User: The target is a Cytophagales protein containing a calcium/calmodulin-dependent protein kinase II association domain: MKIVLLGVAVWLGTVTGSLAQSDQEAIKQVLRDETEGFFKRDKARWAGAWAHKPYVHFAANLYGGDFMLIKGWNNLEKQFANQFKSSKLTDKVTVQNANYTIHQNGSMAFVTYDQTLLDSHGKTTSKESRVLEKLDGRWKIINVVALTNLKDFGLAQQAK

The starting antibody Fv is: VH: EVQLQQSGVELVRAGSSVKMSCKASGYTNIFSQYNWVKQRPGQGLEWIGYNMYVTGSAAYNEKFKGKTTLTVDKSSSTAYMQLRSLTSEDSAVYFCARLDFDGSVLLRAYWGQGTTLTVSS VL: DIQMTQIPSSLSASLGDRVSISCRASQDISNHLNWYQQKPDGTIKLLIYFASHLSSGVPSRFSGSGSGTDYSLTISNLEQEDIATYFCQQLFSAPYTFGGGTKLEIK

The predicted pose of the binder on its target:
């Protein structure tokens, strides 16, 4: 009788203690799901990381010094649709995220981190800024700014 | 597999304009650059410029900036080059070349068959 | 503009030979260099990208090497189908200039 009650109390204590840690790990996992989903051509994993809202925002620099800016989930999904239909890009990409700074305020999180992409051609590094919103108990990305290191491109576009 | 089909031979008078096309078949890559290259008879290759597929924006070799307009139509996967104020110096074969990237990494290049332009004076 | 100097301008060799083509940039291009083959019918294909990476479907007798300003394309065991003009191109800084070309002939 006492042994059964002690076992239940121990279980409740450990479950309660782990919930505060899970927000930071959930946020990091959503950030990995977005990037790994893209490079593995896993549309469901990539799309599941995003809020499907008209106010989402994606910004990145491109090869050659141009910028990509996409507003709204419907536009983002439409622009990226063909990247997920074609699995003929054969190189495997390893994603390494590091040096997280997470500022959470209620249902919003502002995150910066370093990203390294490793493939058969070498590595590419970027500075990542992400905003997430907790919707229906789940963290979702609402803003991405991805700034790839131009030295990793090997193109000196600054004096164009 | 991606293939680039360029428009046919052009015979035009000096002073006019011409618009040639480069239609891509196969899969689409939003990070593609559609480059244009000039080759005069018995000469080397000269880079004209490119369009970014995803943005439609163009970058030009300064030598060609007043001579050419580069555009892309995403709905048909077709890149266009317009040459204006044609002279005999514009008589050449013009190639399109699609550079495919995955993010910042170059993975593939595809070349069209070339479009021959002859400018009669 | 980055000048690309390609040597030799023409090359005469026998079947089975090993030949090398040189491409020198006027500044460091950090391996952002492609090699192209233009067949006598005018068709062009990519052989080598990023100085040393073999493009899909290109025979392994083609190789690229070099760094900084000095690059080379090597063809081992020369075959009849290798009769072509070869071009280098830098993709380090716009305008993305080409070398002058090397016309390869069989003697």
């Amino acid at each position: 009788m006492k042994i059964v009650l002690l076992g239940v109390a121990v279980w409740l204590g450990t479950v309660t203690g782990s919930l505060a840690q899970s927000d930071q790990e959930a946020i990091k996992q959503v950030l990995r799901d977005e990037t790994e989903g893209f490079f593995k051509r896993d549309k469901a994993r990539w799309a599941g990381a995003w809020a499907h809202k008209p106010y989402v925002h994606f910004a990145a620099n491109l090869y050659g010094g141009d910028f990509m800016l996409i507003k709204g989930w419907n536009n983002l999904e439409k622009q990226f649709a063909n990247q997920f239909k074609s699995s003929k890009l054969t190189d495997k990409v390893t994603v390494q995220n590091a040096n997280y700074t997470i500022h959470q305020n209620g249902s919003m999180a502002f995150v910066t981190y370093d990203q390294t992409l490793l493939d058969s051609h070498g590595k590419t590094t970027s500075k990542e800024s992400r905003v997430l919103e907790k919707l229906d108990g789940r963290w979702k990305i609402i803003n991405v700014v991805a700034l790839t290191n131009l030295k990793d491109f090997g193109l000196a576009q600054q004096a164009k | 597999e991606v293939q680039l089909q360029q428009s046919g031979v052009e015979l035009v008078r000096a002073g006019s304009s011409v618009k040639m096309s480069c239609k891509a078949s196969g899969y689409t890559n939003i990070f593609s650059q559609y480059n244009w290259v000039k080759q005069r008879p018995g000469q080397g290759l000269e880079w004209i410029g490119y369009n970014m597929y995803v943005t439609g924006s163009a970058a030009y070799n300064e030598k060609f900036k007043g001579k050419t307009t580069l555009t892309v139509d995403k709905s048909s996967s077709t890149a266009y080059m317009q040459l204006r104020s044609l002279t005999s110096e514009d008589s050449a074969v013009y190639f399109c070349a699609r550079l495919d990237f995955d993010g910042s990494v170059l993975l593939r290049a595809y070349w069209g068959q070339g479009t021959t332009l002859t400018v009669s004076s | 503009d980055i000048q690309m100097t390609q040597i030799p301008s023409s090359l005469s060799a026998s079947l089975g030979d090993r030949v090398s083509i040189s491409c020198r940039a006027s500044q460091d291009i950090s391996n952002h260099l492609n090699w192209y083959q233009q067949k006598p019918d005018g068709t062009i294909k990519l052989l080598i990208y990023f100085a040393s990476h073999l493009s899909s479907g290109v025979p392994s007798r083609f190789s690229g090497s070099g760094s900084g300003t000095d690059y080379s394309l090597t063809i081992s065991n020369l075959e009849q189908e290798d009769i072509a003009t070869y071009f280098c191109q830098q993709l380090f800084s716009a305008p993305y200039t080409f070398g002058g070309g090397t016309k390869l002939e069989i003697k």

Where does it sit?

Advisor: The site spans target Leu62 to Met68, a helix carrying Phe80 and Gln83, a patch at Phe39 and Arg41, and stretches around His121 and Phe153. Numbering is sequential along each chain, not by an antibody scheme. All structures and binding effects here are computed, not measured. Each design modifies the working design, meaning the best so far.

User: What do heavy-chain Val54 to Ser and light-chain Tyr49 to Phe do?

Advisor: Val54 in CDR-H2 rests on target Met68, and framework Tyr49 hydrogen-bonds to target His121. Predicted binding is about the same, so the start remains the working design. Serine only grazes Met68, while phenylalanine keeps the His121 packing without the bond. New contacts elsewhere may compensate.

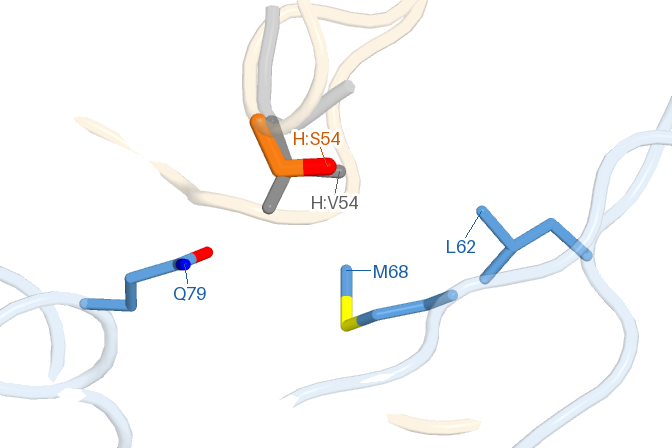
Heavy-chain Val54 to Ser near target Met68 and Gln79, with the old side chain gray, the new orange and target residues blue. In every panel, a dashed line is a polar contact in that particular model; the text counts only contacts that most of the models share.

User: And heavy-chain Tyr50 to Asn?

Advisor: This CDR-H2 tyrosine just brushes target Gly64. The design is level by the score and is not kept. Asparagine makes no lasting contact, suggesting the ring contributes little in this pose.

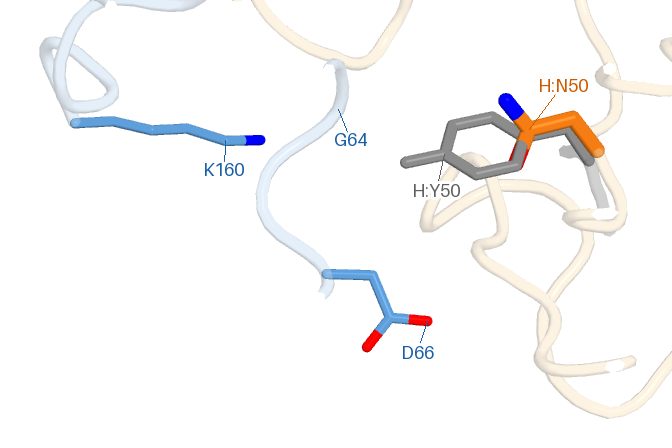
Heavy-chain Tyr50 to Asn near target Gly64 and Asp66.

User: What about heavy-chain Phe31 to Val with Ser57 to Lys?

Advisor: Phe31 in CDR-H1 lies against target Leu62, Met68 and Gln83; Ser57 in CDR-H2 hydrogen-bonds to target Asp66. Predicted binding is weaker, and both are dropped. The complex cannot be modelled reliably, so it is only a guess that valine underfills the hydrophobic patch.

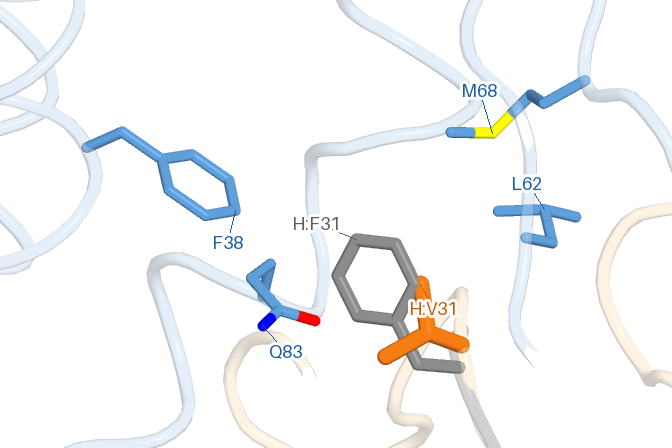
Heavy-chain Phe31 to Val near target Leu62, Met68 and Gln83.

User: Heavy-chain Phe101 to Leu, with light-chain Leu91 to Val and Tyr96 to Leu?

Advisor: Phe101 in CDR-H3 contacts target Tyr63, while the CDR-L3 pair skims target Tyr63, Gly64 and Leu155. Predicted binding hardly changes, and none is kept. In a shifted pose, Leu101 adds target Phe153 and Val91 forms a backbone hydrogen bond with target Ala156. Lost contacts with target Leu62 and His121 may offset these.

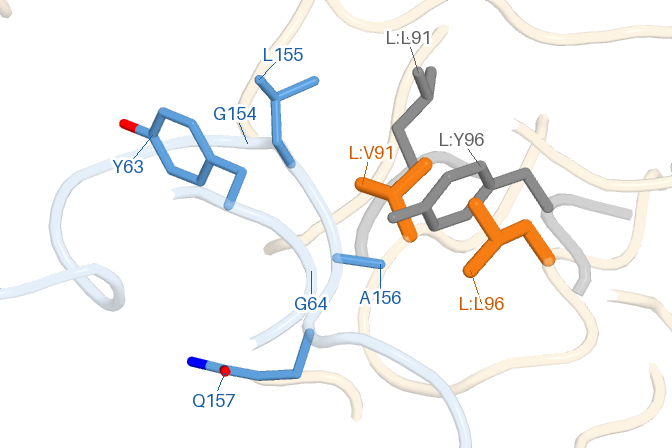
Light-chain Leu91 to Val and Tyr96 to Leu near target Tyr63, Leu155 and Ala156.

User: Heavy-chain Tyr27 to Arg, with light-chain Phe92 to Gln and Tyr96 to Asp?

Advisor: Tyr27 in CDR-H1 touches target Ser86 and Leu89, Phe92 in CDR-L3 meets target Gly154 and Ala156, and Tyr96 makes glancing contact. The result is a predicted loss, so the working design stands. No trustworthy pose emerges; replacing three aromatic rings with polar groups may cost packing.

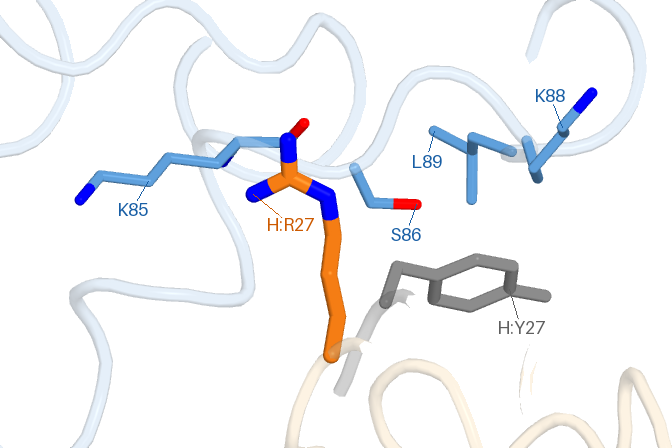
Heavy-chain Tyr27 to Arg near target Ser86 and Leu89.

User: How about heavy-chain Phe101 to Tyr and light-chain Ser30 to Tyr?

Advisor: Phe101 leans on target Tyr63; Ser30 in CDR-L1 has no stable partner. This design is predicted to bind more tightly and becomes the working design. Tyr101 meets target Phe153, while Tyr30 still lacks a partner. The new aromatic pairing may help, but neither mutation is tested alone.

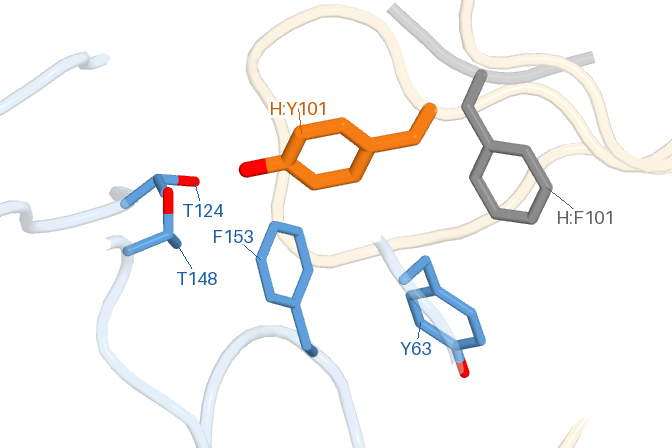
Heavy-chain Phe101 to Tyr near target Tyr63 and Phe153.

User: And heavy-chain Val105 to Pro?

Advisor: In the working design, this CDR-H3 valine touches target Thr124 and Asp152, with a backbone hydrogen bond to Thr124. Predicted binding is stronger, and proline is carried forward. The pose shifts, setting it against target Asp119, Gly122, Lys123 and Thr124, while light-chain Phe50 and Leu91 reach target Tyr63. Proline restricts the backbone and may hold the loop in a shape that fits these strands.

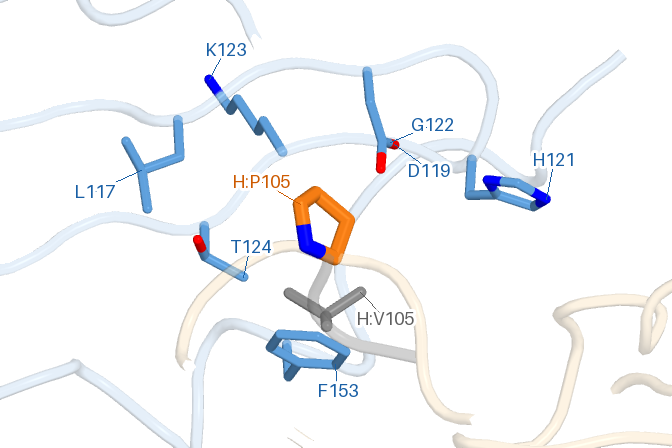
Heavy-chain Val105 to Pro near target Asp119, Gly122, Lys123 and Thr124.

User: Heavy-chain Tyr27 to Trp and Met52 to Asn, with light-chain Ala94 to Arg?

Advisor: Tyr27 now hydrogen-bonds to target Arg41 and Gln83, Met52 in CDR-H2 touches target Leu62 and Asp66, and Ala94 in CDR-L3 has no steady contact. The combination is superior by the score, and all three join the working design. Trp27 covers target Gln83 and Ser86 and bonds to the Asn82 backbone. Target Asp66 gains a hydrogen bond from Asn52 and a salt bridge from Arg94. Polar partners plausibly suit that carboxylate better than methionine, though the credit cannot be divided.

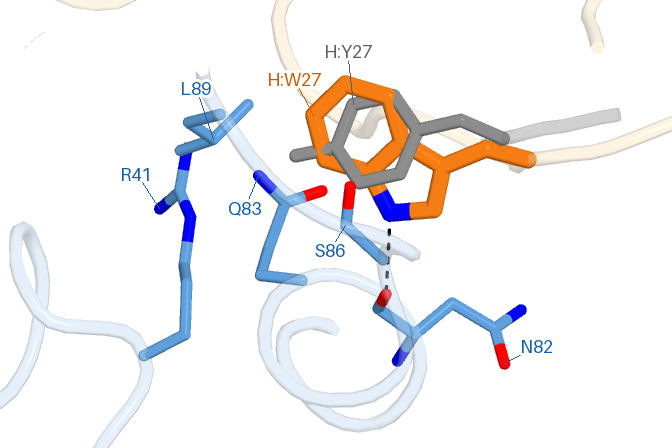
Heavy-chain Tyr27 to Trp near target Asn82, Gln83 and Ser86.

User: What does heavy-chain Arg108 to Ala do?

Advisor: This CDR-H3 arginine only grazes target Leu89 and Thr90. The design is predicted to bind more weakly, so arginine stays. The pose moves, and heavy-chain Tyr101, Asp102 and Gly103 lose contacts with target Phe153, Phe39 and Thr124, respectively. Arginine may therefore support the loop's shape.

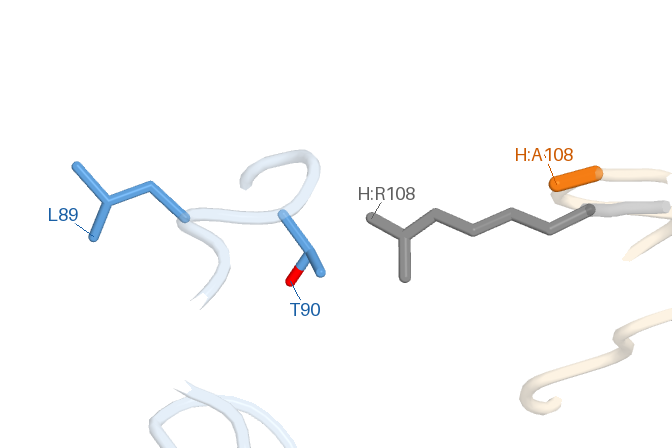
Heavy-chain Arg108 to Ala near target Leu89 and Thr90.

User: And heavy-chain Leu106 to Tyr?

Advisor: Leu106 in CDR-H3 brushes target Asp119. Predicted binding is essentially unchanged, and leucine stays. Tyrosine reaches target His121, but that contact apparently adds little.

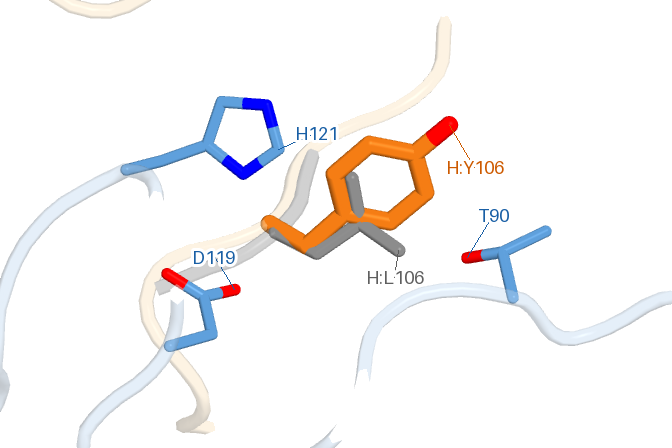
Heavy-chain Leu106 to Tyr near target Asp119 and His121.

User: Light-chain Ser52 to Ile with Tyr96 to Gly?

Advisor: Ser52 in CDR-L2 has no lasting contact, and Tyr96 skims target Gly64. The pair is inferior by the score and is dropped. Neither new residue engages the target, so the contacts do not explain this.

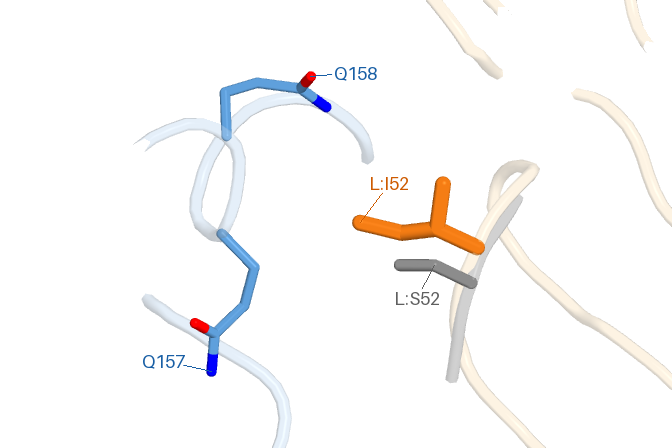
Light-chain Ser52 to Ile with target Gln157 and Gln158.

User: What about heavy-chain Trp27 to Tyr and Gln33 to Ile?

Advisor: Trp27 engages target Asn82, Gln83 and Ser86; Gln33, also in CDR-H1, hydrogen-bonds to the backbone of target Tyr63. Predicted binding is far weaker, and neither is kept. Tyr27 retains only Ser86, and Ile33 touches target Leu62 with a side chain unable to hydrogen-bond. Losing both bonds to the target backbone probably matters, though their shares are unknown.

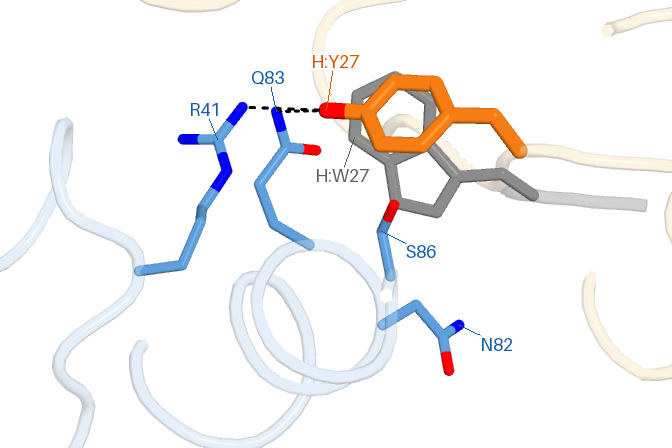
Heavy-chain Trp27 to Tyr near target Asn82, Gln83 and Ser86.

User: And heavy-chain Ile30 to Thr?

Advisor: Ile30 in CDR-H1 sits against target Phe80 and Gln83. The mutation brings a predicted loss, so isoleucine stays. Threonine keeps those contacts and bonds to the target Gln79 backbone, but heavy-chain Asn29 loses its bond to Gln83. A nonpolar side chain may suit Phe80 better.

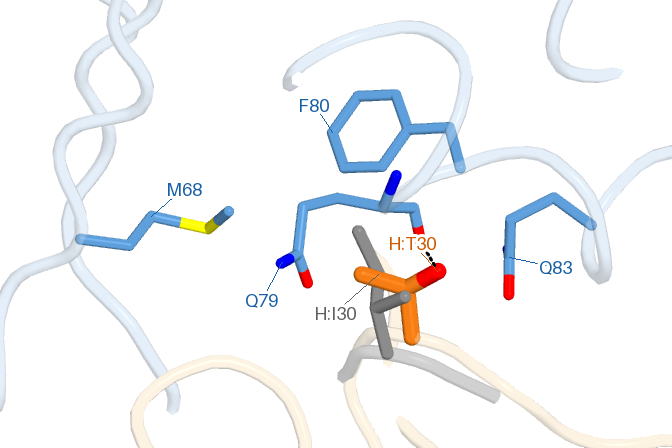
Heavy-chain Ile30 to Thr near target Gln79, Phe80 and Gln83.

User: Heavy-chain Leu99 to Ile with light-chain Leu91 to Phe?

Advisor: Both CDR3 leucines press against target Tyr63, and Leu91 also hydrogen-bonds to it through its own backbone. Predicted binding is weaker, so both remain. Ile99 scarcely reaches Tyr63, and Phe91 packs without the bond, suggesting that shape matters here as well as hydrophobicity.

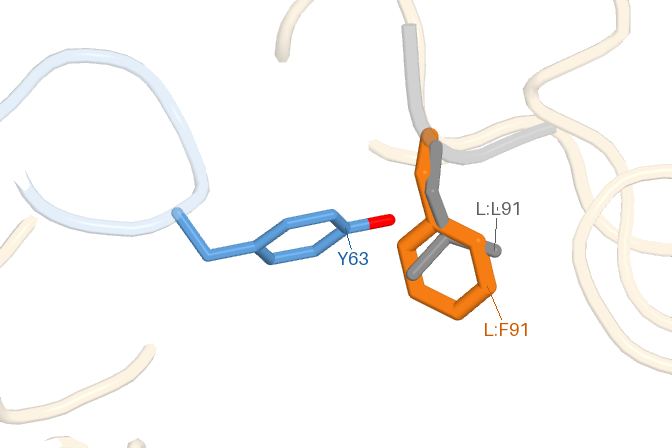
Light-chain Leu91 to Phe near target Tyr63.

User: Heavy-chain Tyr50 to Pro with light-chain Leu54 to His?

Advisor: Tyr50 now hydrogen-bonds to target Asp66, while Leu54 in CDR-L2 grazes target His121. The predicted loss is large, and both are rejected. His54 remains marginal, Pro50 loses the Asp66 bond, and heavy-chain Gln33 loses its bond to target Tyr63. Since asparagine is tolerated at position 50 in the starting pose, the cause may be backbone distortion by proline, or the tyrosine's newer role.

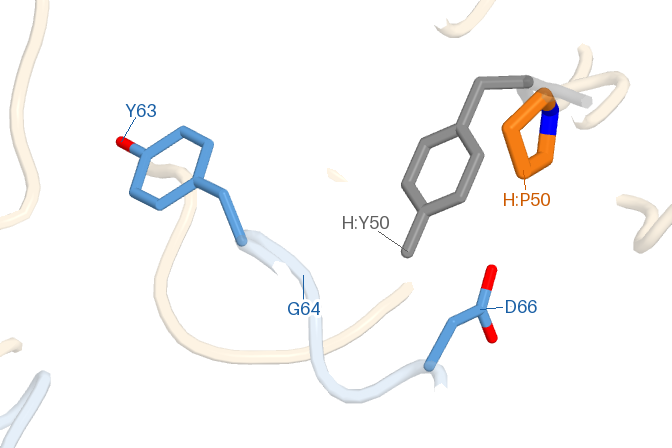
Heavy-chain Tyr50 to Pro near target Tyr63, Gly64 and Asp66.

User: Which design is best overall?

Advisor: The working design, with heavy-chain Tyr27 to Trp, Met52 to Asn, Phe101 to Tyr and Val105 to Pro, plus light-chain Ser30 to Tyr and Ala94 to Arg. It is predicted to bind far more tightly than the start, with a confidently modelled interface.

Its sequence is: VH: EVQLQQSGVELVRAGSSVKMSCKASGWTNIFSQYNWVKQRPGQGLEWIGYNNYVTGSAAYNEKFKGKTTLTVDKSSSTAYMQLRSLTSEDSAVYFCARLDYDGSPLLRAYWGQGTTLTVSS VL: DIQMTQIPSSLSASLGDRVSISCRASQDIYNHLNWYQQKPDGTIKLLIYFASHLSSGVPSRFSGSGSGTDYSLTISNLEQEDIATYFCQQLFSRPYTFGGGTKLEIK

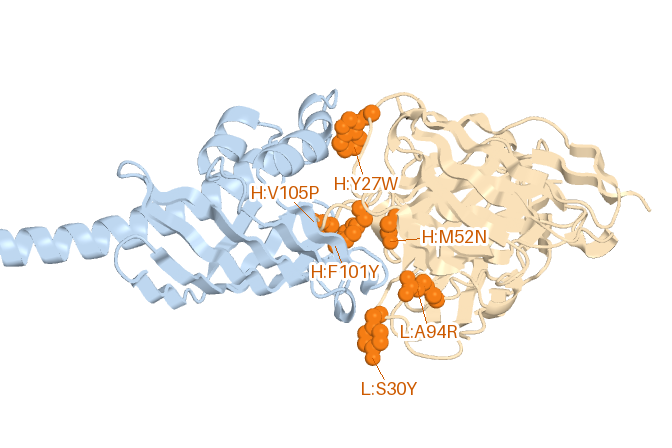
The final complex, with the target pale blue, the binder pale orange and side chains differing from the start as orange spheres.

User: What does this target want from a binder?

Advisor: The predictions favor surrounding target Tyr63 with heavy-chain Leu99 and light-chain Leu91, while heavy-chain Gln33 bonds to its backbone and heavy-chain Tyr101 spans it and target Phe153. They favor bulky hydrophobic residues, heavy-chain Ile30 and Phe31, at target Phe80, with heavy-chain Trp27 alongside at target Gln83. Target Asp66 appears to suit hydrogen-bond donors and positive charge, supplied by heavy-chain Tyr50 and Asn52 and light-chain Arg94. Heavy-chain Pro105, against target residues 117 to 123, is the only predicted gain traced to a single mutation.

They disfavor threonine at heavy-chain 30 and alanine at heavy-chain 108. Combined mutations also caution against shrinking heavy-chain Phe31, making heavy-chain Gln33 nonpolar, or placing proline at heavy-chain 50 or glycine or aspartate at light-chain 96. A residue with little target contact is not necessarily free to change.